The target is an acyl-CoA thioesterase from Ktedonobacteraceae.

Target sequence: MPRASVQIRVPFPDVDSSGRIHFTAMLRYMEVVEHELMRSIGFPYVKPLPGVVFPRVHVSCDFRGAIRYDDLLRVEARVARVGGSSWSLTFTARAWQDDNEGAPLAEGEMTIVAMDPETERARPLPSDLRDALASE

Starting minibinder: GDDDYYSVSIDFYEGDNGDADLDDRNFVSLRMDYYDDDGNVTESVTIEVRRIDDDEIEVRVDGEDPDAEDDVRFAIRLLLNR

Computed backbone of the complex, before any changes:
Amino acid sequence: MPRASVQIRVPFPDVDSSGRIHFTAMLRYMEVVEHELMRSIGFPYVKPLPGVVFPRVHVSCDFRGAIRYDDLLRVEARVARVGGSSWSLTFTARAWQDDNEGAPLAEGEMTIVAMDPETERARPLPSDLRDALASE
Amino acid sequence: GDDDYYSVSIDFYEGDNGDADLDDRNFVSLRMDYYDDDGNVTESVTIEVRRIDDDEIEVRVDGEDPDAEDDVRFAIRLLLNR
Repeated sequence: MPRASVQIRVPFPDVDSSGRIHFTAMLRYMEVVEHELMRSIGFPYVKPLPGVVFPRVHVSCDFRGAIRYDDLLRVEARVARVGGSSWSLTFTARAWQDDNEGAPLAEGEMTIVAMDPETERARPLPSDLRDALASE
Repeated sequence: GDDDYYSVSIDFYEGDNGDADLDDRNFVSLRMDYYDDDGNVTESVTIEVRRIDDDEIEVRVDGEDPDAEDDVRFAIRLLLNR
């Protein structure tokens, strides 16, 4: 299953008065790595596909450890599930220098659906996209 | 300490029995749950916004604090001007 990661330094505007990350900032980091994952499999969102759009229908994040101003993060996304008309991603955020076996500071999920923009209903994933999401 | 954990969940479409169901795309929900060290929910907030029709939306806010027994619940329907 495909995956991608990015390095992110938590900037001052992304924290609250306690010095902890705003949850909306973490959702933005998840979106950054989502876009990188889609680019890495040949389907960058900037390049629209005919007859289909890709709304998000679910986004969640569990915050388990403190993320603070100036922390350096590794944020990873991976494909967790490929359905008939949707796919799901899971995300982890770790301190950049931790290995992947430690507990993450945050864990997220996202579900994306293929939608026909004229009918506004879910439609089957384009077959080449489905194959790319399910690839090694 | 300030290490209690929490979760945020945002749904942009009301779900169905599998893949997301886009037929009810006039819906958004935000839920926050706060947990103690044992994994029990200590507070929760849910905010839902739903379009009823072209001229009306419903905003529902539910807040729960099990220790205080004070629930915050209300729903408001707004007529949209065109």

All structures and binding effects described here are computed predictions, not measurements.

## Val8His

The binder's Val8, in its first strand, rests against target Phe23 and pairs backbones with Cys61. What happens with histidine here?

The modelled interaction gets much weaker, and the binder has no reliable placement. A larger, polar ring probably suits this greasy spot poorly.

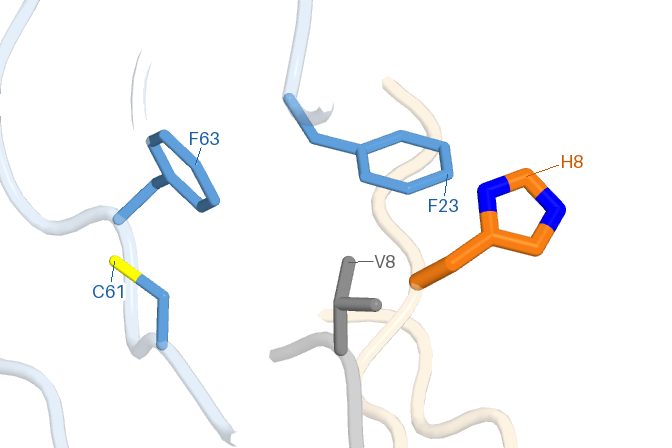
Val8His overlaid on the parent's pose, with the old side chain gray, the new one orange, and target Phe23, Cys61 and Phe63 blue. Throughout, dashed lines are the polar contacts of just the one model drawn; the discussion ignores those that don't recur across predictions.

## Ile10Lys

Further along that strand, Ile10 forms a backbone hydrogen bond with target Val59. Does a swap to lysine matter?

This candidate is predicted to bind far worse, with no dependable pose. Lysine may bring a charge into nonpolar surroundings.

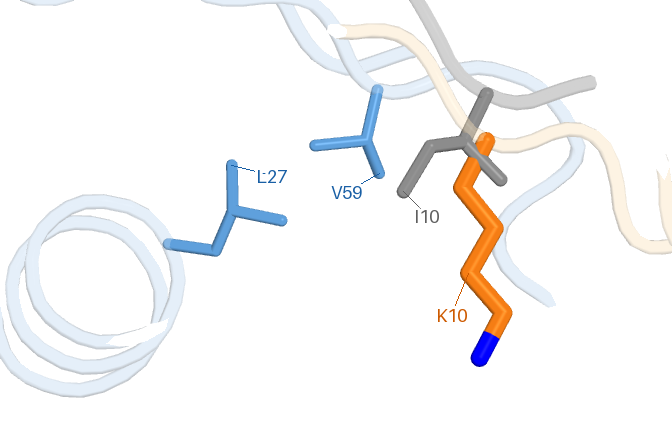
Ile10Lys beside target Leu27 and Val59.

## Asp3Ala, Phe12Ile and Arg25Asn

In the binder's loops, Asp3 grazes target Arg20, Phe12 packs and pairs backbones with Val57, and Arg25 forms a salt bridge with Glu120. How does swapping all three fare?

The candidate underperforms in silico, and its placement is uncertain. Losing the aromatic ring or the salt bridge could be responsible.

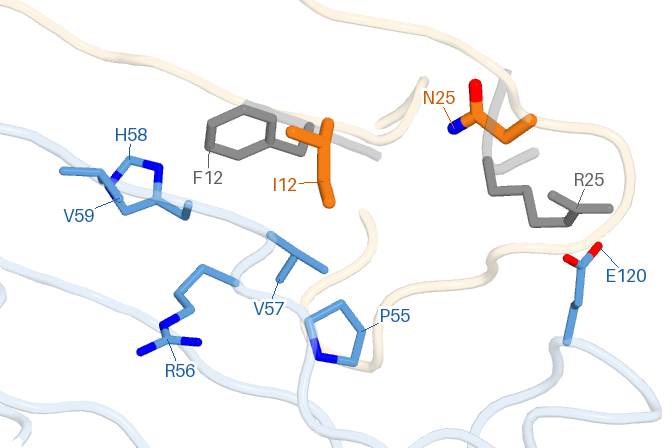
Phe12Ile and Arg25Asn, with target residues including Val57 and Glu120.

## Asp2Trp, Tyr6Arg and Tyr13Lys

Binder Asp2 pairs with the charge of target Arg20, Tyr6 packs and pairs backbones with Phe63, and Tyr13 leans on Val57. What do a tryptophan and two positive charges do?

By the model, binding becomes much less likely, and no convincing pose emerges. Removing two rings and a salt bridge may contribute, but the swaps cannot be judged separately.

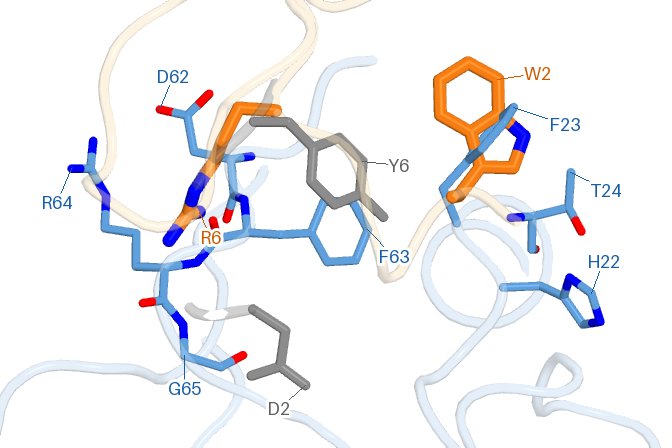
Tyr6Arg and Asp2Trp overlaid on the parent's pose, near target Phe23, Phe63 and Arg64.

## Tyr5Arg

Just before the binder's first strand, Tyr5 lies against target Arg64. What comes of putting one arginine beside another?

The modelled interaction gets much stronger, and this becomes the parent sequence. Arg5 still packs against Arg64 and adds a salt bridge to target Asp62, which likely outweighs the repulsion. Elsewhere, binder Leu30 and Phe74 now reach target Phe23, and Phe74 also meets Thr24, while binder Asp23 loses its salt bridge to Arg121.

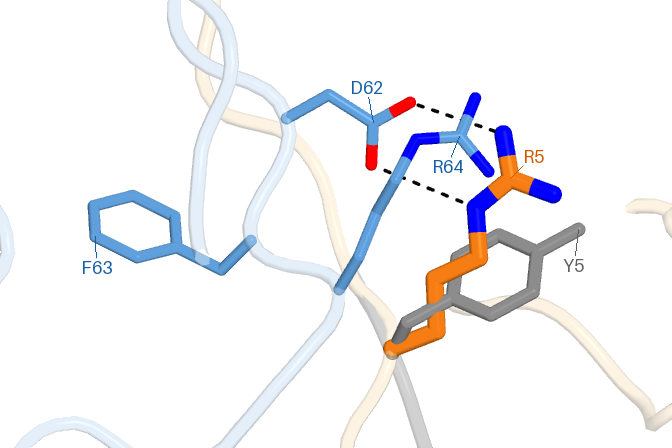
Tyr5Arg with target Asp62, Phe63 and Arg64.

## Met32Trp

Met32, in the binder's second strand, only brushes target Phe23. How does a bulky tryptophan compare?

It is predicted to bind far worse. Trp32 does contact Phe23, but binder Leu30 and Phe74 lose their packing there, suggesting that it crowds them out.

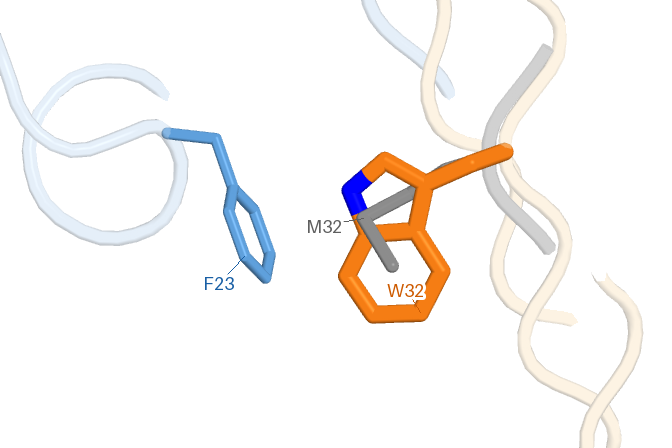
Met32Trp next to target Phe23.

## Ser7Asn

Ser7, in the binder's first strand, sits against target Asp62. What does a somewhat larger polar residue change?

The candidate underperforms by a wide margin in silico. Asn7 hydrogen-bonds to the backbone of target Cys61, while binder Leu30 and Phe74 let go of Phe23. The new bond may disturb how the binder sits.

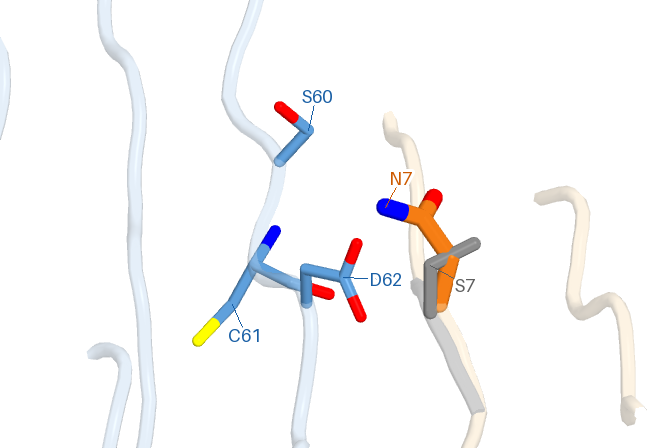
Ser7Asn alongside target Ser60, Cys61 and Asp62.

## Phe74Leu

From the binder's helix, Phe74 touches target Phe23, Thr24 and Leu27. Does it need its ring?

Predicted binding is about the same with leucine, and the swap is not kept. Leu74 still meets Phe23 and Thr24, so a branched hydrophobic side chain seems sufficient.

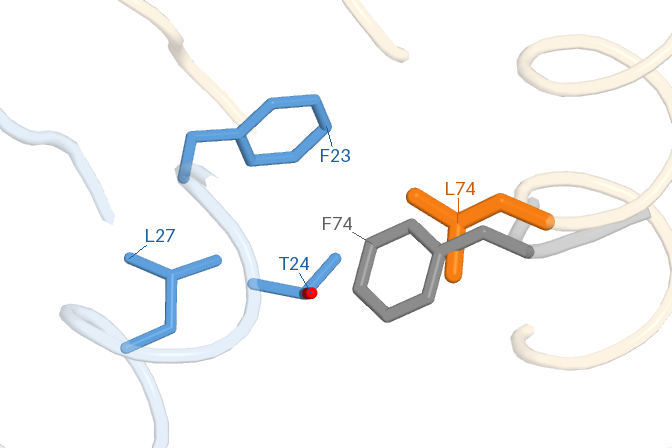
Phe74Leu with target Phe23, Thr24 and Leu27.

## Ser7Met, Ile10Tyr and Phe74Met

Binder Ser7 touches target Asp62, Ile10 bonds through its backbone to His58 and Val59, and Phe74 covers Phe23, Thr24 and Leu27. What follows from two methionines and a tyrosine?

The modelled interaction weakens. Met7 stays on Asp62 and Tyr10 adds packing with Leu27 and Val59, but Met74 retains only Thr24. Reduced coverage of target Phe23 may outweigh the gains.

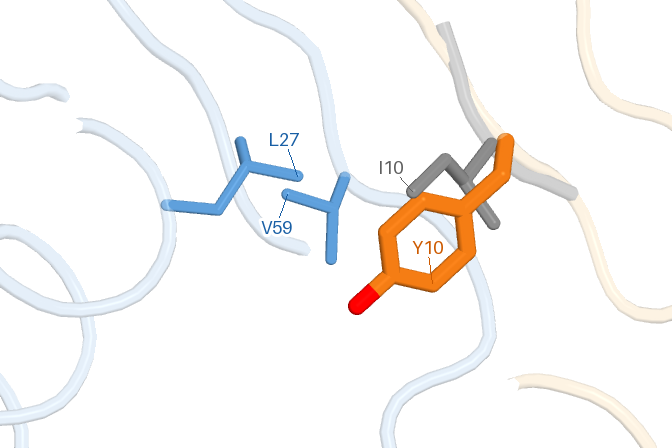
Ile10Tyr near target Leu27 and Val59.

## Ser9Glu, Leu22Val and Asp71Leu

The binder's strand residue Ser9 skims target His58, Val59 and Ser60, its loop residue Leu22 rests on Met115 and Ala122, and its helix residue Asp71 hardly reaches Phe23. How do these swaps add up?

The candidate outperforms the parent sequence in silico and replaces it. Glu9 lies against His58 and Ser60, Leu71 packs against Phe23, and Val22 makes little contact. Binder Asp21 gains packing with target Ser85 and a hydrogen bond to Ser86, while binder Asp23 reaches Pro55. Leucine plausibly suits an aromatic neighbour better than aspartate does, though no single swap can be credited.

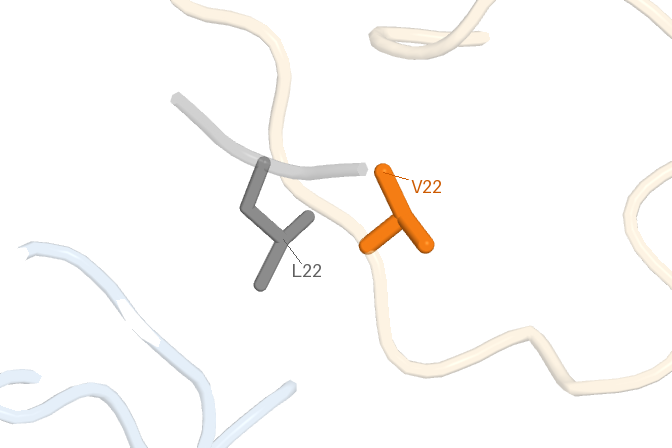
Leu22Val, with the old binder overlaid on the new pose and no target residue close enough to draw.

## Phe74Met

Binder Phe74 now contacts target Phe23 and Thr24. What does methionine do here on its own?

This candidate is less likely to bind, by the model. Met74 keeps Phe23 but loses Thr24, and the binder's loop gives up target Ser85, Ser86 and Pro55. A flexible chain may brace the helix less well than phenylalanine or leucine.

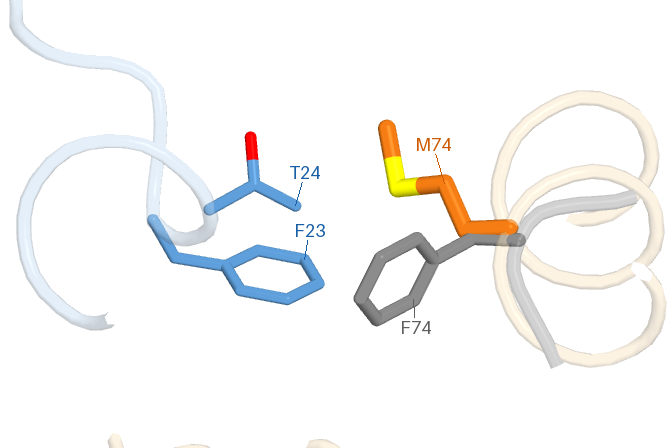
Phe74Met beside target Phe23 and Thr24.

## Ser7Leu, Asp21Ala and Leu71Asn

Binder Ser7 meets target Asp62, Asp21 touches Ser85 and Val113 and bonds to Ser86, and Leu71 rests on Phe23. What if each switches between polar and nonpolar?

Predicted binding is much worse. The pose shifts, and although Leu7 still touches Asp62, neither Ala21 nor Asn71 holds a steady contact. Losing two separate footholds is a likely cause.

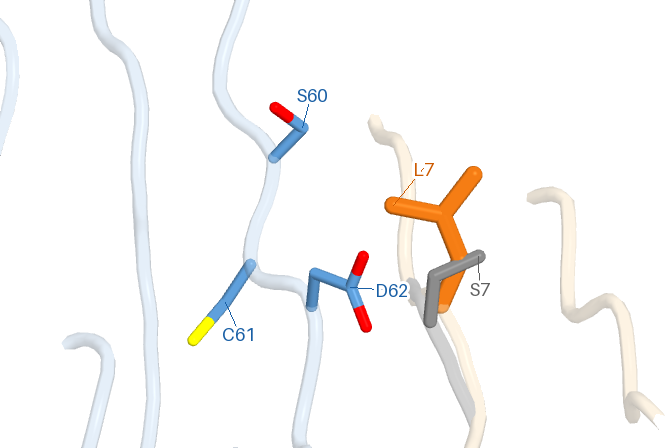
Ser7Leu with target Ser60, Cys61 and Asp62.

## Asp2Glu, Tyr6Arg and Met32Leu

Binder Asp2 grazes target Arg20, Tyr6 packs with Phe23 and Phe63, and Met32 touches Phe23. Where does this combination lead?

It underperforms in silico. Glu2 has no lasting contact, and Leu32 keeps Phe23. Arg6 holds Phe63 and bonds to the backbone of target Ile21, but leaves Phe23. That loss may matter, as may the loop's release of target Ser85, Ser86 and Pro55.

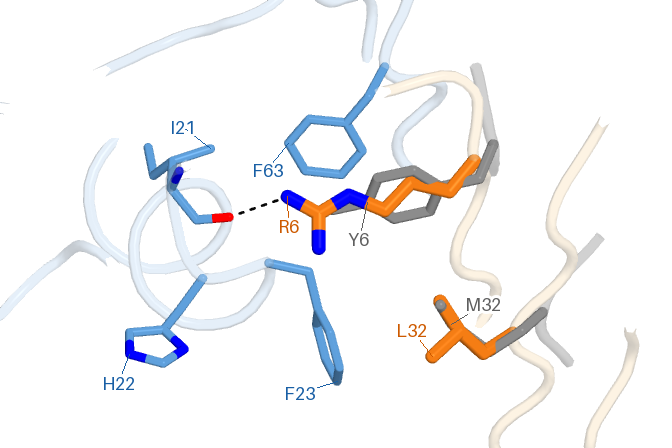
Tyr6Arg and Met32Leu among target Ile21, His22, Phe23 and Phe63.

## Val8Ala, Ile10Met and Phe74Tyr

Binder Val8 contacts target Phe23 and Cys61, Ile10 pairs with Val59, and Phe74 touches Phe23 and Thr24. What is the effect of resizing all three?

The candidate is predicted to bind worse. Backbone pairing survives, Met10 reaches target Leu27, and Tyr74 keeps both partners. However, Ala8 no longer packs against Cys61, and loop contacts with target Ser85, Ser86 and Pro55 disappear, which may explain the decline.

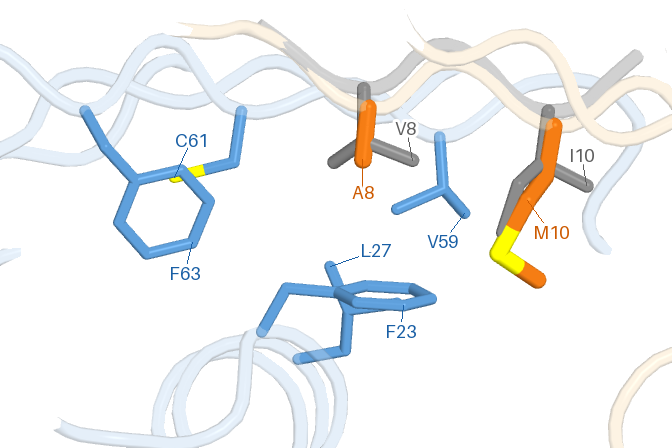
Val8Ala and Ile10Met near target Phe23, Leu27, Val59 and Cys61.

## Asp23Ile

The binder's loop residue Asp23 lies against target Pro55, Val57 and Met115. Does this nonpolar patch prefer isoleucine?

The modelled interaction is essentially unchanged, so aspartate stays. Ile23 contacts target Val113 and Met115, apparently trading one set of contacts for a comparable one.

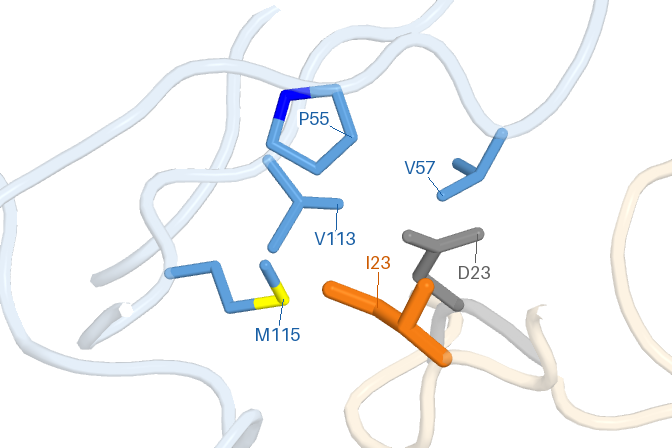
Asp23Ile with target Pro55, Val57, Val113 and Met115.

## Met32Val

Binder Met32 touches target Phe23. What happens when it shrinks to valine?

The candidate performs about equally in silico and is not carried forward. Val32 has no steady target contact, suggesting that other binder residues cover Phe23 adequately.

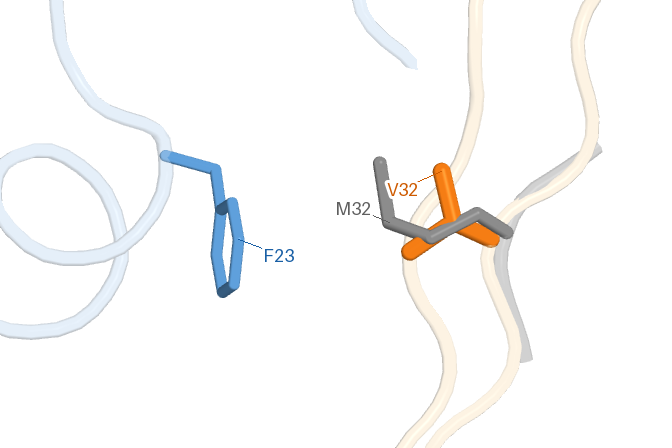
Met32Val and target Phe23.

## What the target wants

The best design carries Tyr5Arg, Ser9Glu, Leu22Val and Asp71Leu, and is predicted to bind far better than the start.

Final sequence: GDDDRYSVEIDFYEGDNGDADVDDRNFVSLRMDYYDDDGNVTESVTIEVRRIDDDEIEVRVDGEDPDAEDLVRFAIRLLLNR

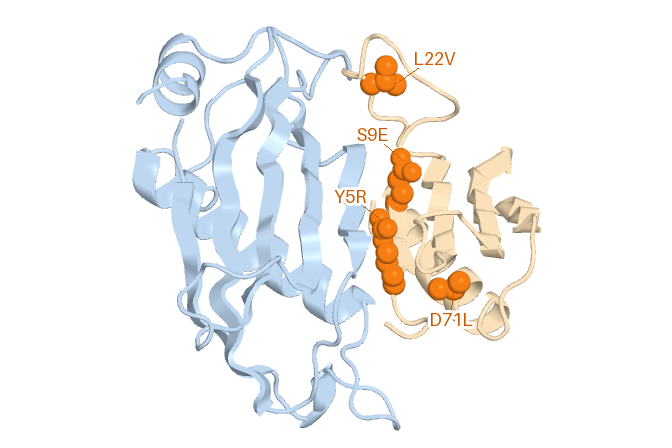
The final complex, with the target pale blue, the binder pale orange, and side chains that differ from the start as orange spheres.

The predictions favor a binder whose residues 6, 8, 10 and 12 pair backbones with target Phe63, Cys61, Val59 and Val57. Nonpolar or aromatic side chains suit this row, while histidine at 8 and lysine at 10 are strongly disfavored. Beside it, the model prefers arginine at 5, within reach of target Asp62, and a small serine at 7.

Target Phe23 appears to want a hydrophobic surround, supplied by binder Tyr6, Val8, Leu71 and Phe74. At 74, leucine looks acceptable, whereas methionine weakens predicted binding. Position 32 tolerates a smaller residue but not tryptophan.

In the binder's loop, the predictions lean toward keeping Asp21 bonded to target Ser86, although no swap tests this alone, and position 23 accepts aspartate or isoleucine. They generally disfavor gaining a local contact at the expense of that loop or of the packing around target Phe23.